The surface this nanobody covers is a hydrophobic helical patch of methionine, leucine, valine and cysteine, bordered by a more polar strand. It belongs to NPr, an HPr-related protein of the bacterial phosphotransferase system. Every structure and binding outcome here is computed, not measured.

Target sequence: MDKVCRKLIIRNKLGLHARAATKLAQLTQEFESDITVTQGEQCVNAASVMCLMLLASQQGKTVEVCAEGKDAQAALDAVSALFEDRFEEDE

Starting nanobody: EVQLVESGGGLVQPGRSLTLSCAASGFIFGINAMGWYRQAPGKQRELVAAINSVRTVYADSVKGRFTISRDNAKNSIYLQMNSLRPEDTALYYCAAYTDGEEDKEYWGQGTQVTVSS

Predicted structure:
């Protein structure tokens, strides 16, 4: 079973702060796939708010999101949409 | 398997301070991050602060008032809570994330902090 991966850009002004990290972690709970976020050498489980925040990612940074599991493509598409929507933030 | 035991909660007046402690035991070698979450009645659990070998992070609502620290020799973290406000009232949970064969997030039972006049 292969991973599907995509490079995504942090588009919201505040970056991967508490609200954004929480929305991402909550979204991953809708899928059975394991979802990871990688920034540089740090690879963290997207289901953990504290691990996501510990990446300290900011607007303009590129991360790689991978999903592995039976709904991996659907999970990756949903995460991509959340990033493009600025984690549902106005800016 | 990891066990987490919190302590230090209580009832305090606004503006006062408390220090929470959390000791980890069991299979501690897999722990690569620890933190504090809180949950007020009727609200979602939210991250308060977290620490790993690289950095600390804080929720915006507690920056400048709360400080997380870690004592690696004791496998413990602490949360110094200064200038407490009524909105800080919550059940505070210690959490630990393990990496490896079983990626898991472990939780303590929580310690209550009540900030009231």
């Amino acid at each position: 079973m292969d991973k599907v991966c995509r490079k995504l850009i942090i588009r919201n002004k505040l970056g991967l702060h508490a609200r954004a990290a929480t929305k991402l972690a909550q979204l991953t709970q809708e899928f059975e796939s394991d979802i990871t976020v990688t920034q540089g050498e740090q690879c963290v489980n997207a289901a953990s708010v504290m691990c996501l925040m510990l990446l300290a990612s900011q607007q303009g940074k590129t991360v790689e999101v991978c999903a592995e599991g039976k709904d991996a493509q659907a999970a990756l598409d949903a995460v991509s949409a959340l990033f493009e929507d600025r984690f549902e933030e106005d800016e | 398997e990891v066990q987490l035991v919190e302590s230090g909660g209580g009832l305090v007046q606004p503006g006062r301070s408390l220090t929470l402690s959390c000791a980890a035991s069991g299979f501690i070698f897999g722990i690569n991050a620890m933190g504090w979450y809180r949950q007020a009645p009727g609200k979602q659990r939210e991250l308060v602060a977290a620490i790993n070998s690289v950095r600390t992070v804080y929720a915006d609502s507690v920056k400048g008032r709360f400080t997380i620290s870690r004592d690696n020799a004791k496998n413990s973290i602490y949360l110094q809570m200064n200038s407490l406000r009524p909105e800080d009232t919550a059940l505070y949970y210690c959490a630990a994330y393990t990496d490896g064969e079983e990626d898991k997030e472990y939780w303590g039972q929580g310690t209550q902090v009540t900030v009231s006049s």

Numbering is sequential along each chain, not by an antibody scheme. The binder's framework residues Tyr37 and Leu47 meet target Met50, while Ala50, Asn52, Arg55 and Val57 of its CDR2 loop surround target Leu54. In CDR3, Tyr97 lies against target Asn45 and Cys51, and Glu105 hydrogen-bonds to target Ser48. All changes are in the binder, and each mutant is built on the best design so far, the incumbent.

I'd call p.Ser53Pro + p.Tyr97His + p.Glu105Phe a predicted loser for binding, and the starting design stays. His97 keeps target Cys51 but loses Asn45, and Phe105 trades the hydrogen bond to target Ser48 for contact with Met50. Binder position 53 makes no lasting contact either way. The lost polar bond may matter, but the three changes cannot be separated here.

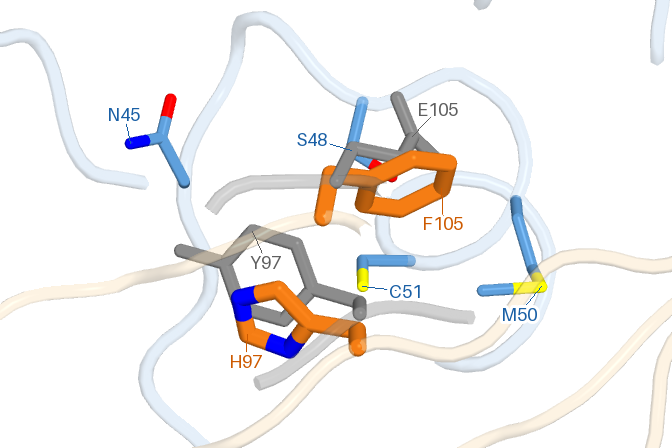
Changes p.Tyr97His + p.Glu105Phe, with old side chains gray, new ones orange, and target Asn45, Ser48, Met50 and Cys51 blue. The close-ups each come from a single predicted structure, whose polar contacts are dashed; some don't hold up in repeat predictions, and the text doesn't count them.

Here's what p.Asp99Arg + p.Glu102Arg does to this binder: it raises predicted affinity, and both changes are kept. Neither CDR3 acid has a steady partner. Arg99 now hydrogen-bonds to the backbone of target Cys43, while Arg102 stays free. A long hydrogen-bond donor suits an exposed strand, though the shift in charge could also contribute.

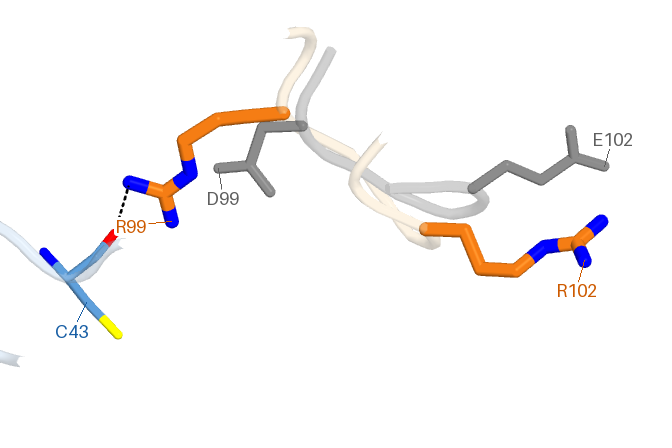
Changes p.Asp99Arg + p.Glu102Arg, with target Cys43.

With p.Asn52Ile + p.Ala95Tyr introduced, predicted affinity falls sharply, and the mutant is dropped. In the incumbent, Asn52 rests on target Leu54 and Ala95 grazes target Met50. The mutant cannot be placed reliably, so crowding by the larger tyrosine is only a guess.

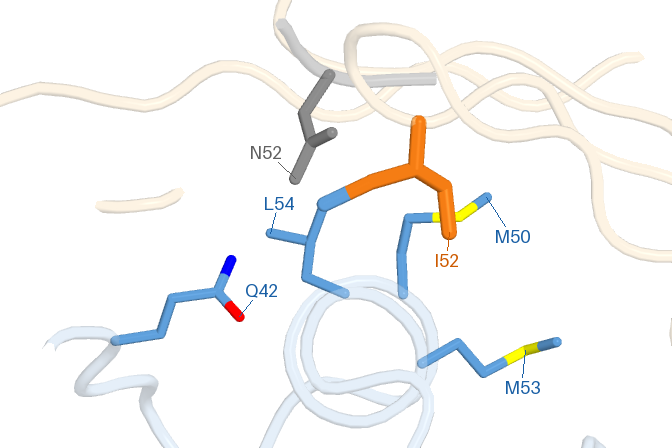
Change p.Asn52Ile, with target Gln42, Met50, Met53 and Leu54.

Versus the incumbent, p.Gly35Leu + p.Ile51Thr is predicted to bind far worse. Gly35 in CDR1 lies just within reach of target Met50, as Ile51 does of target Leu54. No trustworthy complex emerges for the mutant. Leucine may fill space that the methionine needs, or threonine may weaken the support beneath CDR2.

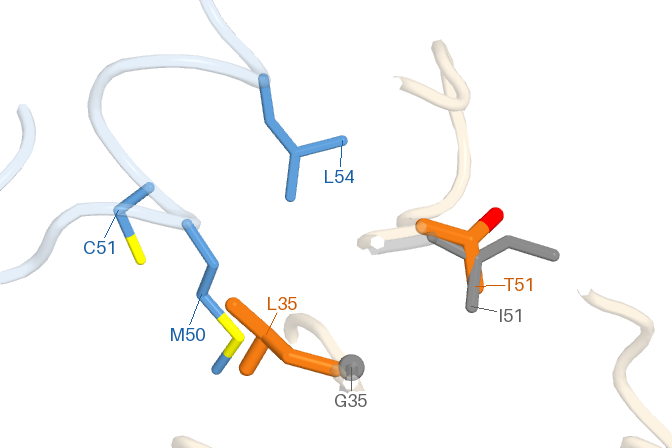
Changes p.Gly35Leu + p.Ile51Thr, overlaid on the earlier pose, with target Met50, Cys51 and Leu54.

A note on p.Tyr97His + p.Glu105Phe: it seems to hurt modelled binding. His97 holds only target Cys51, giving up Asn45 and Ser48. Phe105 touches target Ser48 and Met50, but its ring cannot replace the hydrogen bond, and Arg99 lets go of target Cys43. The pair is therefore unfavorable even without the proline.

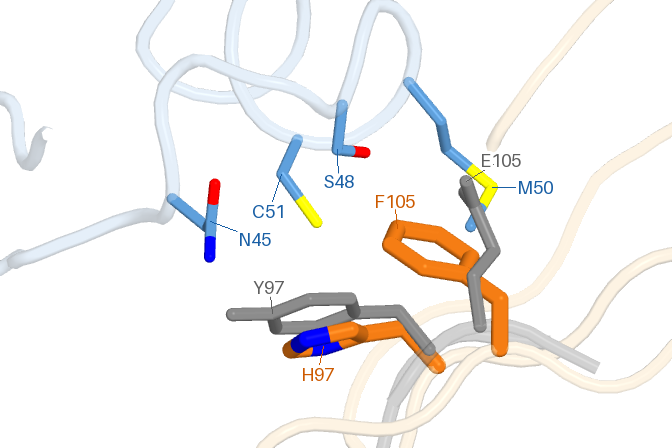
Changes p.Tyr97His + p.Glu105Phe, with target Asn45, Ser48, Met50 and Cys51.

I'd call p.Ile28Thr neutral for predicted binding, so the incumbent stands. This CDR1 position has no steady contact with either side chain. Elsewhere, Ala95 and Glu105 settle against target Met50 and Tyr97 leaves target Ser48, with no evident net effect.

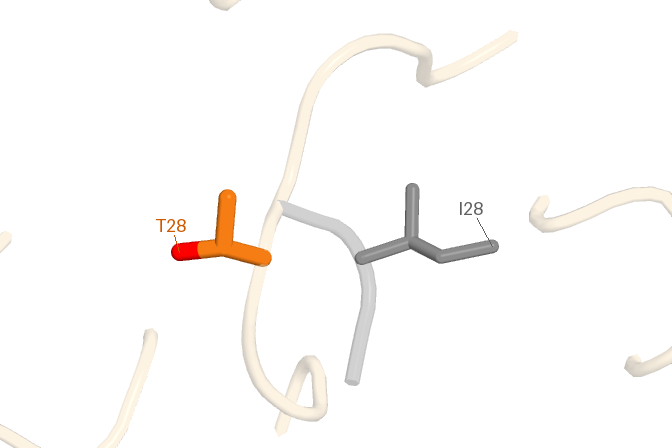
Change p.Ile28Thr, with the old binder overlaid on the new pose and no target residue nearby.

Here's what p.Val57Phe + p.Tyr58Arg + p.Ala96Trp does: it lowers computed affinity. Val57 spans target Met53 and Leu54, whereas Phe57 reaches only Met53. Binder positions 58 and 96 lose their faint contacts with target Met53 and Met50, respectively. Ala33 gains contact with target Met50 and Arg55 bonds to the backbone of target Leu55, but the added bulk apparently fits less well overall.

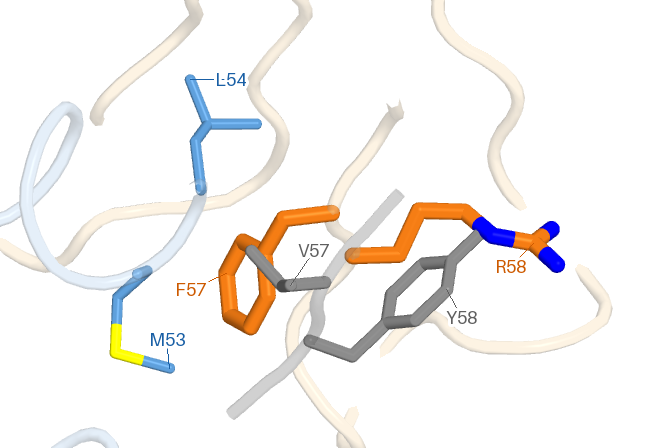
Changes p.Val57Phe + p.Tyr58Arg, with target Met53 and Leu54.

With p.Ala95Val + p.Arg99Gly + p.Glu105Ala in place, expected affinity drops steeply. The hydrogen bonds from Arg99 to target Cys43 and from Glu105 to target Ser48 both disappear. Val95 and Tyr97 now press on target Met50, and Glu101 touches target Thr36 and bonds through its backbone to target Asn45. These gains seem a poor exchange for the two polar side chains.

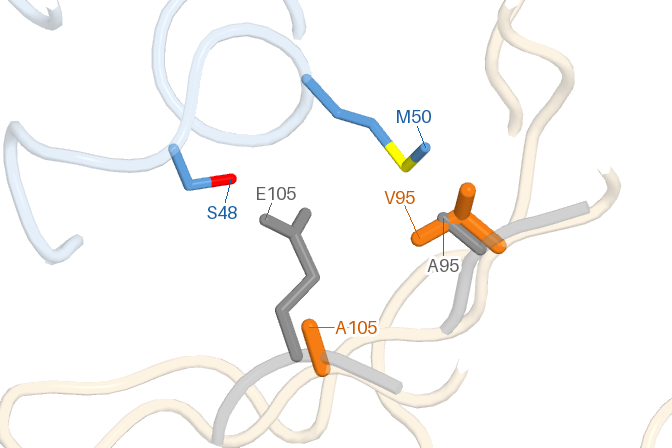
Changes p.Ala95Val + p.Glu105Ala, with target Ser48 and Met50.

Against the incumbent, p.Ala33Val + p.Arg55Phe + p.Arg99Trp is predicted to bind much worse. The two arginines bond to the target backbone at Leu54 and Cys43, and Ala33 skims target Met50, Cys51 and Leu54. Aromatic rings would struggle to reproduce those bonds, but with no dependable pose for the mutant, the cause remains open.

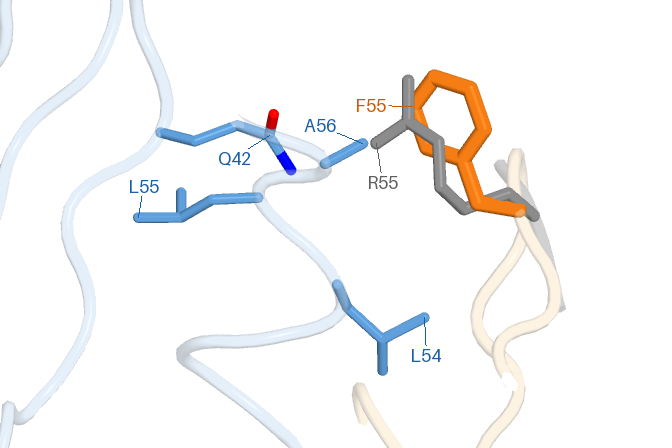
Change p.Arg55Phe, with target Gln42, Leu54, Leu55 and Ala56.

A note on p.Asn52Phe + p.Tyr97Leu: it seems to hurt predicted binding badly. Phe52 spreads from target Leu54 onto Met50 and Met53, while Leu97 keeps target Cys51 and trades Asn45 and Ser48 for Met50 and Leu54. The binder shifts: Leu47 loses target Met53, Ala50 loses target Leu54, and Arg55 loses its hydrogen bond. New hydrophobic contacts can apparently displace better ones.

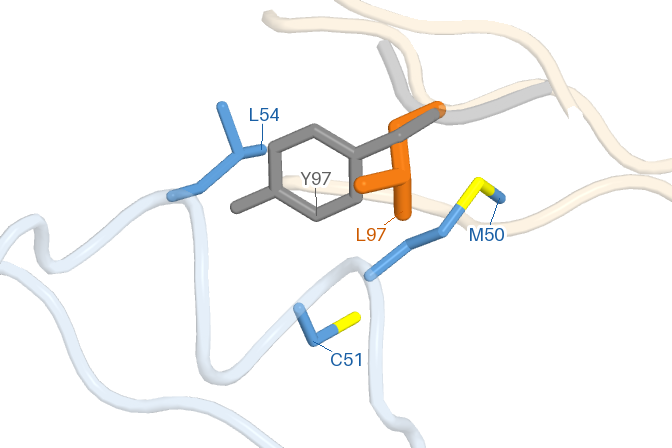
Change p.Tyr97Leu, with the old binder overlaid on the new pose, beside target Met50, Cys51 and Leu54.

I'd call p.Gly30Leu + p.Val54Arg + p.Glu105Asp a predicted winner for binding, and it becomes the incumbent. Where Val54 has no steady partner, Arg54 lies against target Gln42 and hydrogen-bonds to it. The shorter Asp105 preserves the bond to target Ser48, and binder position 30 stays off the interface. The new polar contact is a plausible cause, though no mutant isolates it.

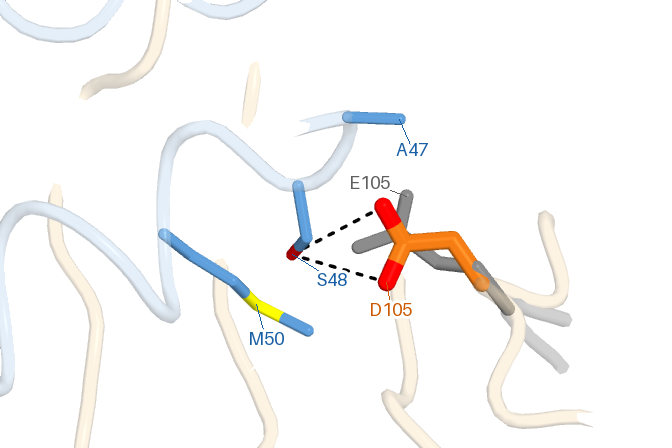
Change p.Glu105Asp, with target Ala47, Ser48 and Met50.

Here's what p.Ile28Thr + p.Glu101Tyr does: it leaves modelled affinity about the same, and neither change is kept. Neither position engages the target steadily before or after. Asp105 fits closer against target Ser48, without a clear benefit.

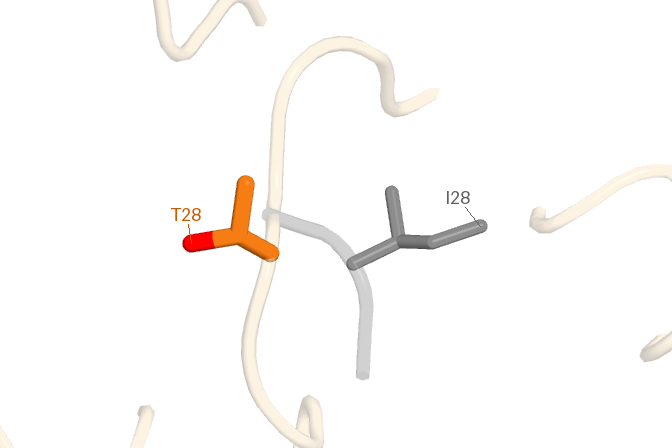
Change p.Ile28Thr, with the old binder superposed on the new pose and no target residue in range.

With p.Tyr97Ser introduced, predicted affinity holds roughly steady, and the incumbent keeps its tyrosine. Tyr97 by now bonds to the backbone of target Asn45 and covers Asn45, Ser48 and Cys51. Serine merely brushes target Met50 and Cys51, and Arg99 loses its bond to target Cys43. The contacts do not explain why so much can go at so little cost.

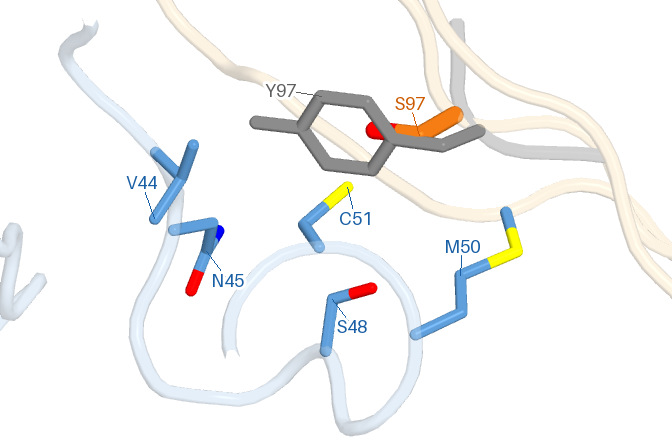
Change p.Tyr97Ser, with target Val44, Asn45, Ser48, Met50 and Cys51.

Versus the incumbent, p.Ile28Thr + p.Asp103Ser is computed to bind better, and both changes carry forward. Asp103 hardly reaches target Asn45, but Ser103 bonds to it through its own backbone, and Asp105 adds close contact with target Ser48. Thr28 still has no partner. Its earlier neutrality points toward the serine, which may help the loop settle, though that change is never tested alone.

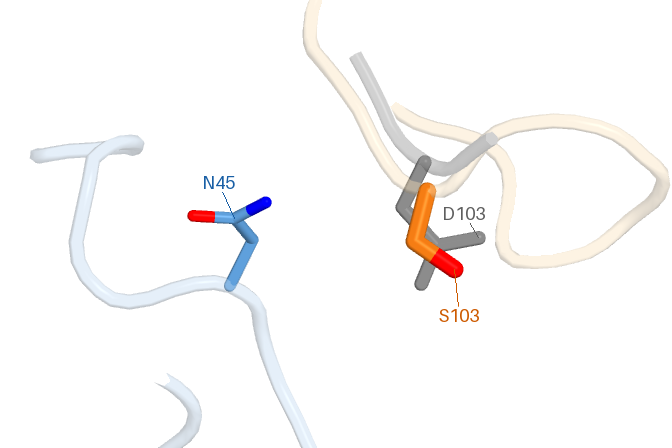
Change p.Asp103Ser, with target Asn45.

A note on p.Gly35Val + p.Tyr58Val: it seems to do severe harm to predicted binding. Gly35 and Tyr58 make only glancing contact with target Met50 and Met53, respectively, yet the mutant has no reliable bound arrangement. Both mutants that add a side chain at binder position 35 behave this way, suggesting a need for space, although each carries a second change.

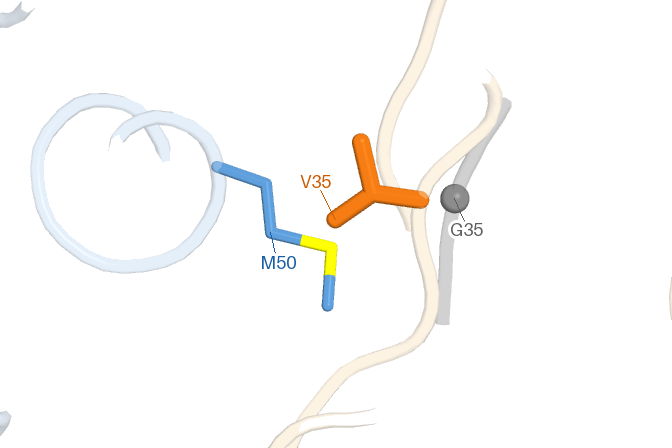
Change p.Gly35Val, overlaid on the earlier pose, with target Met50.

I'd call p.Tyr97Arg a heavy loser for predicted binding. Arg97 keeps target Ser48 and Cys51 but abandons Asn45. Its neighbors suffer too: Ala95 leaves target Met50, and Ser103 and Asp105 lose their bonds to target Asn45 and Ser48. Since serine is tolerated here, disruption by a long, charged side chain is a likelier cause than loss of the ring.

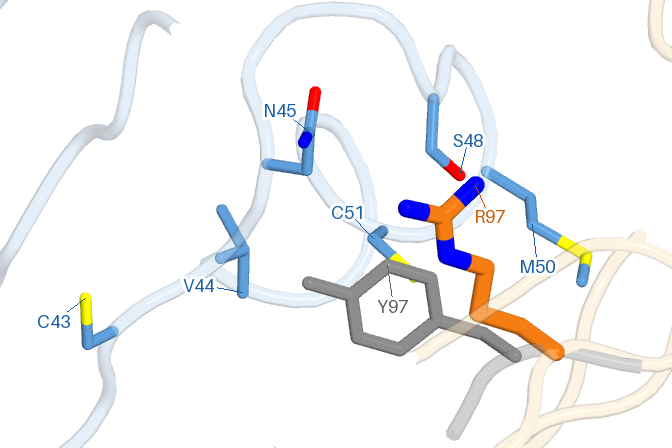
Change p.Tyr97Arg, with target Cys43, Val44, Asn45, Ser48, Met50 and Cys51.

Here's what p.Thr98Val does: it raises predicted affinity, and it is kept. Neither side chain has a steady target contact, but Arg102 now lies against target Asp34 and forms a salt bridge with it. Swapping a hydroxyl for a methyl presumably adjusts CDR3 so that these opposite charges meet.

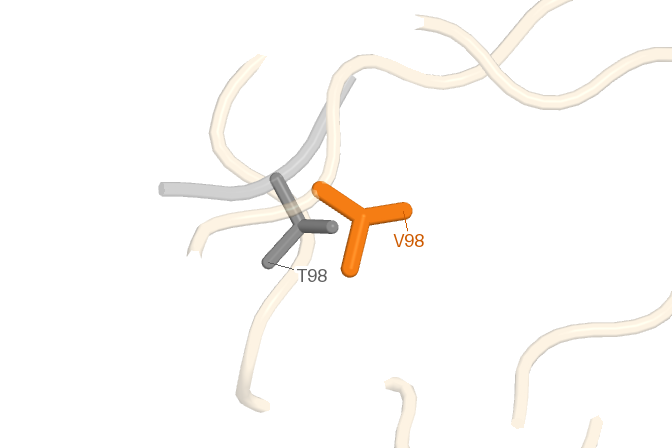
Change p.Thr98Val, with no target residue close enough to draw.

This last mutant is the best overall, with a confidently modelled interface and far better predicted binding than the start. It carries p.Ile28Thr + p.Gly30Leu + p.Val54Arg + p.Thr98Val + p.Asp99Arg + p.Glu102Arg + p.Asp103Ser + p.Glu105Asp.

Final nanobody: EVQLVESGGGLVQPGRSLTLSCAASGFTFLINAMGWYRQAPGKQRELVAAINSRRTVYADSVKGRFTISRDNAKNSIYLQMNSLRPEDTALYYCAAYVRGERSKDYWGQGTQVTVSS

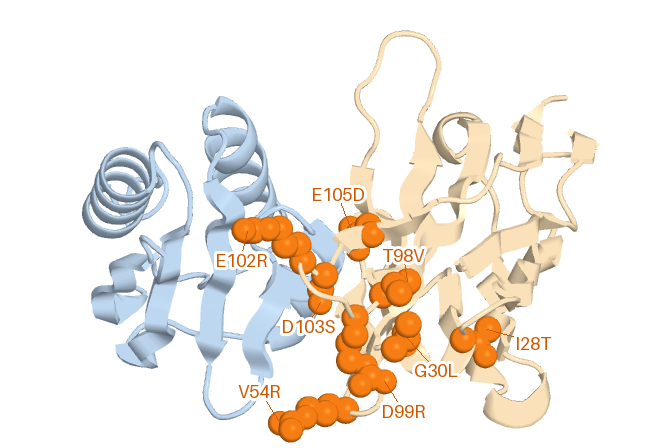
The final complex, with the target pale blue, the binder pale orange, and side chains that differ from the start as orange spheres.

The predictions favor a binder that preserves its fit over the hydrophobic helix. Binder Tyr37, Leu47, Ala50, Asn52, Val57 and Ala95, a mix of one aromatic and several small or medium side chains, cover target Val49, Met50, Met53 and Leu54. Binder Tyr37 and Arg55 secure this patch with hydrogen bonds to the target backbone.

At the rim they favor polar partners: Arg54 for target Gln42, the Ser103 backbone for target Asn45, an acid at 105 for target Ser48, and Arg102, helped by Val98, for target Asp34. Binder Arg99 is retained, though its bond to target Cys43 is not among the final contacts. Binder position 97 accepts tyrosine or serine, but arginine is strongly disfavored. On the less direct evidence of combined changes, the predictions also argue against replacing the binder's Gly35, removing its acid at 105, or adding bulky aromatics at 52, 55, 57 or 95.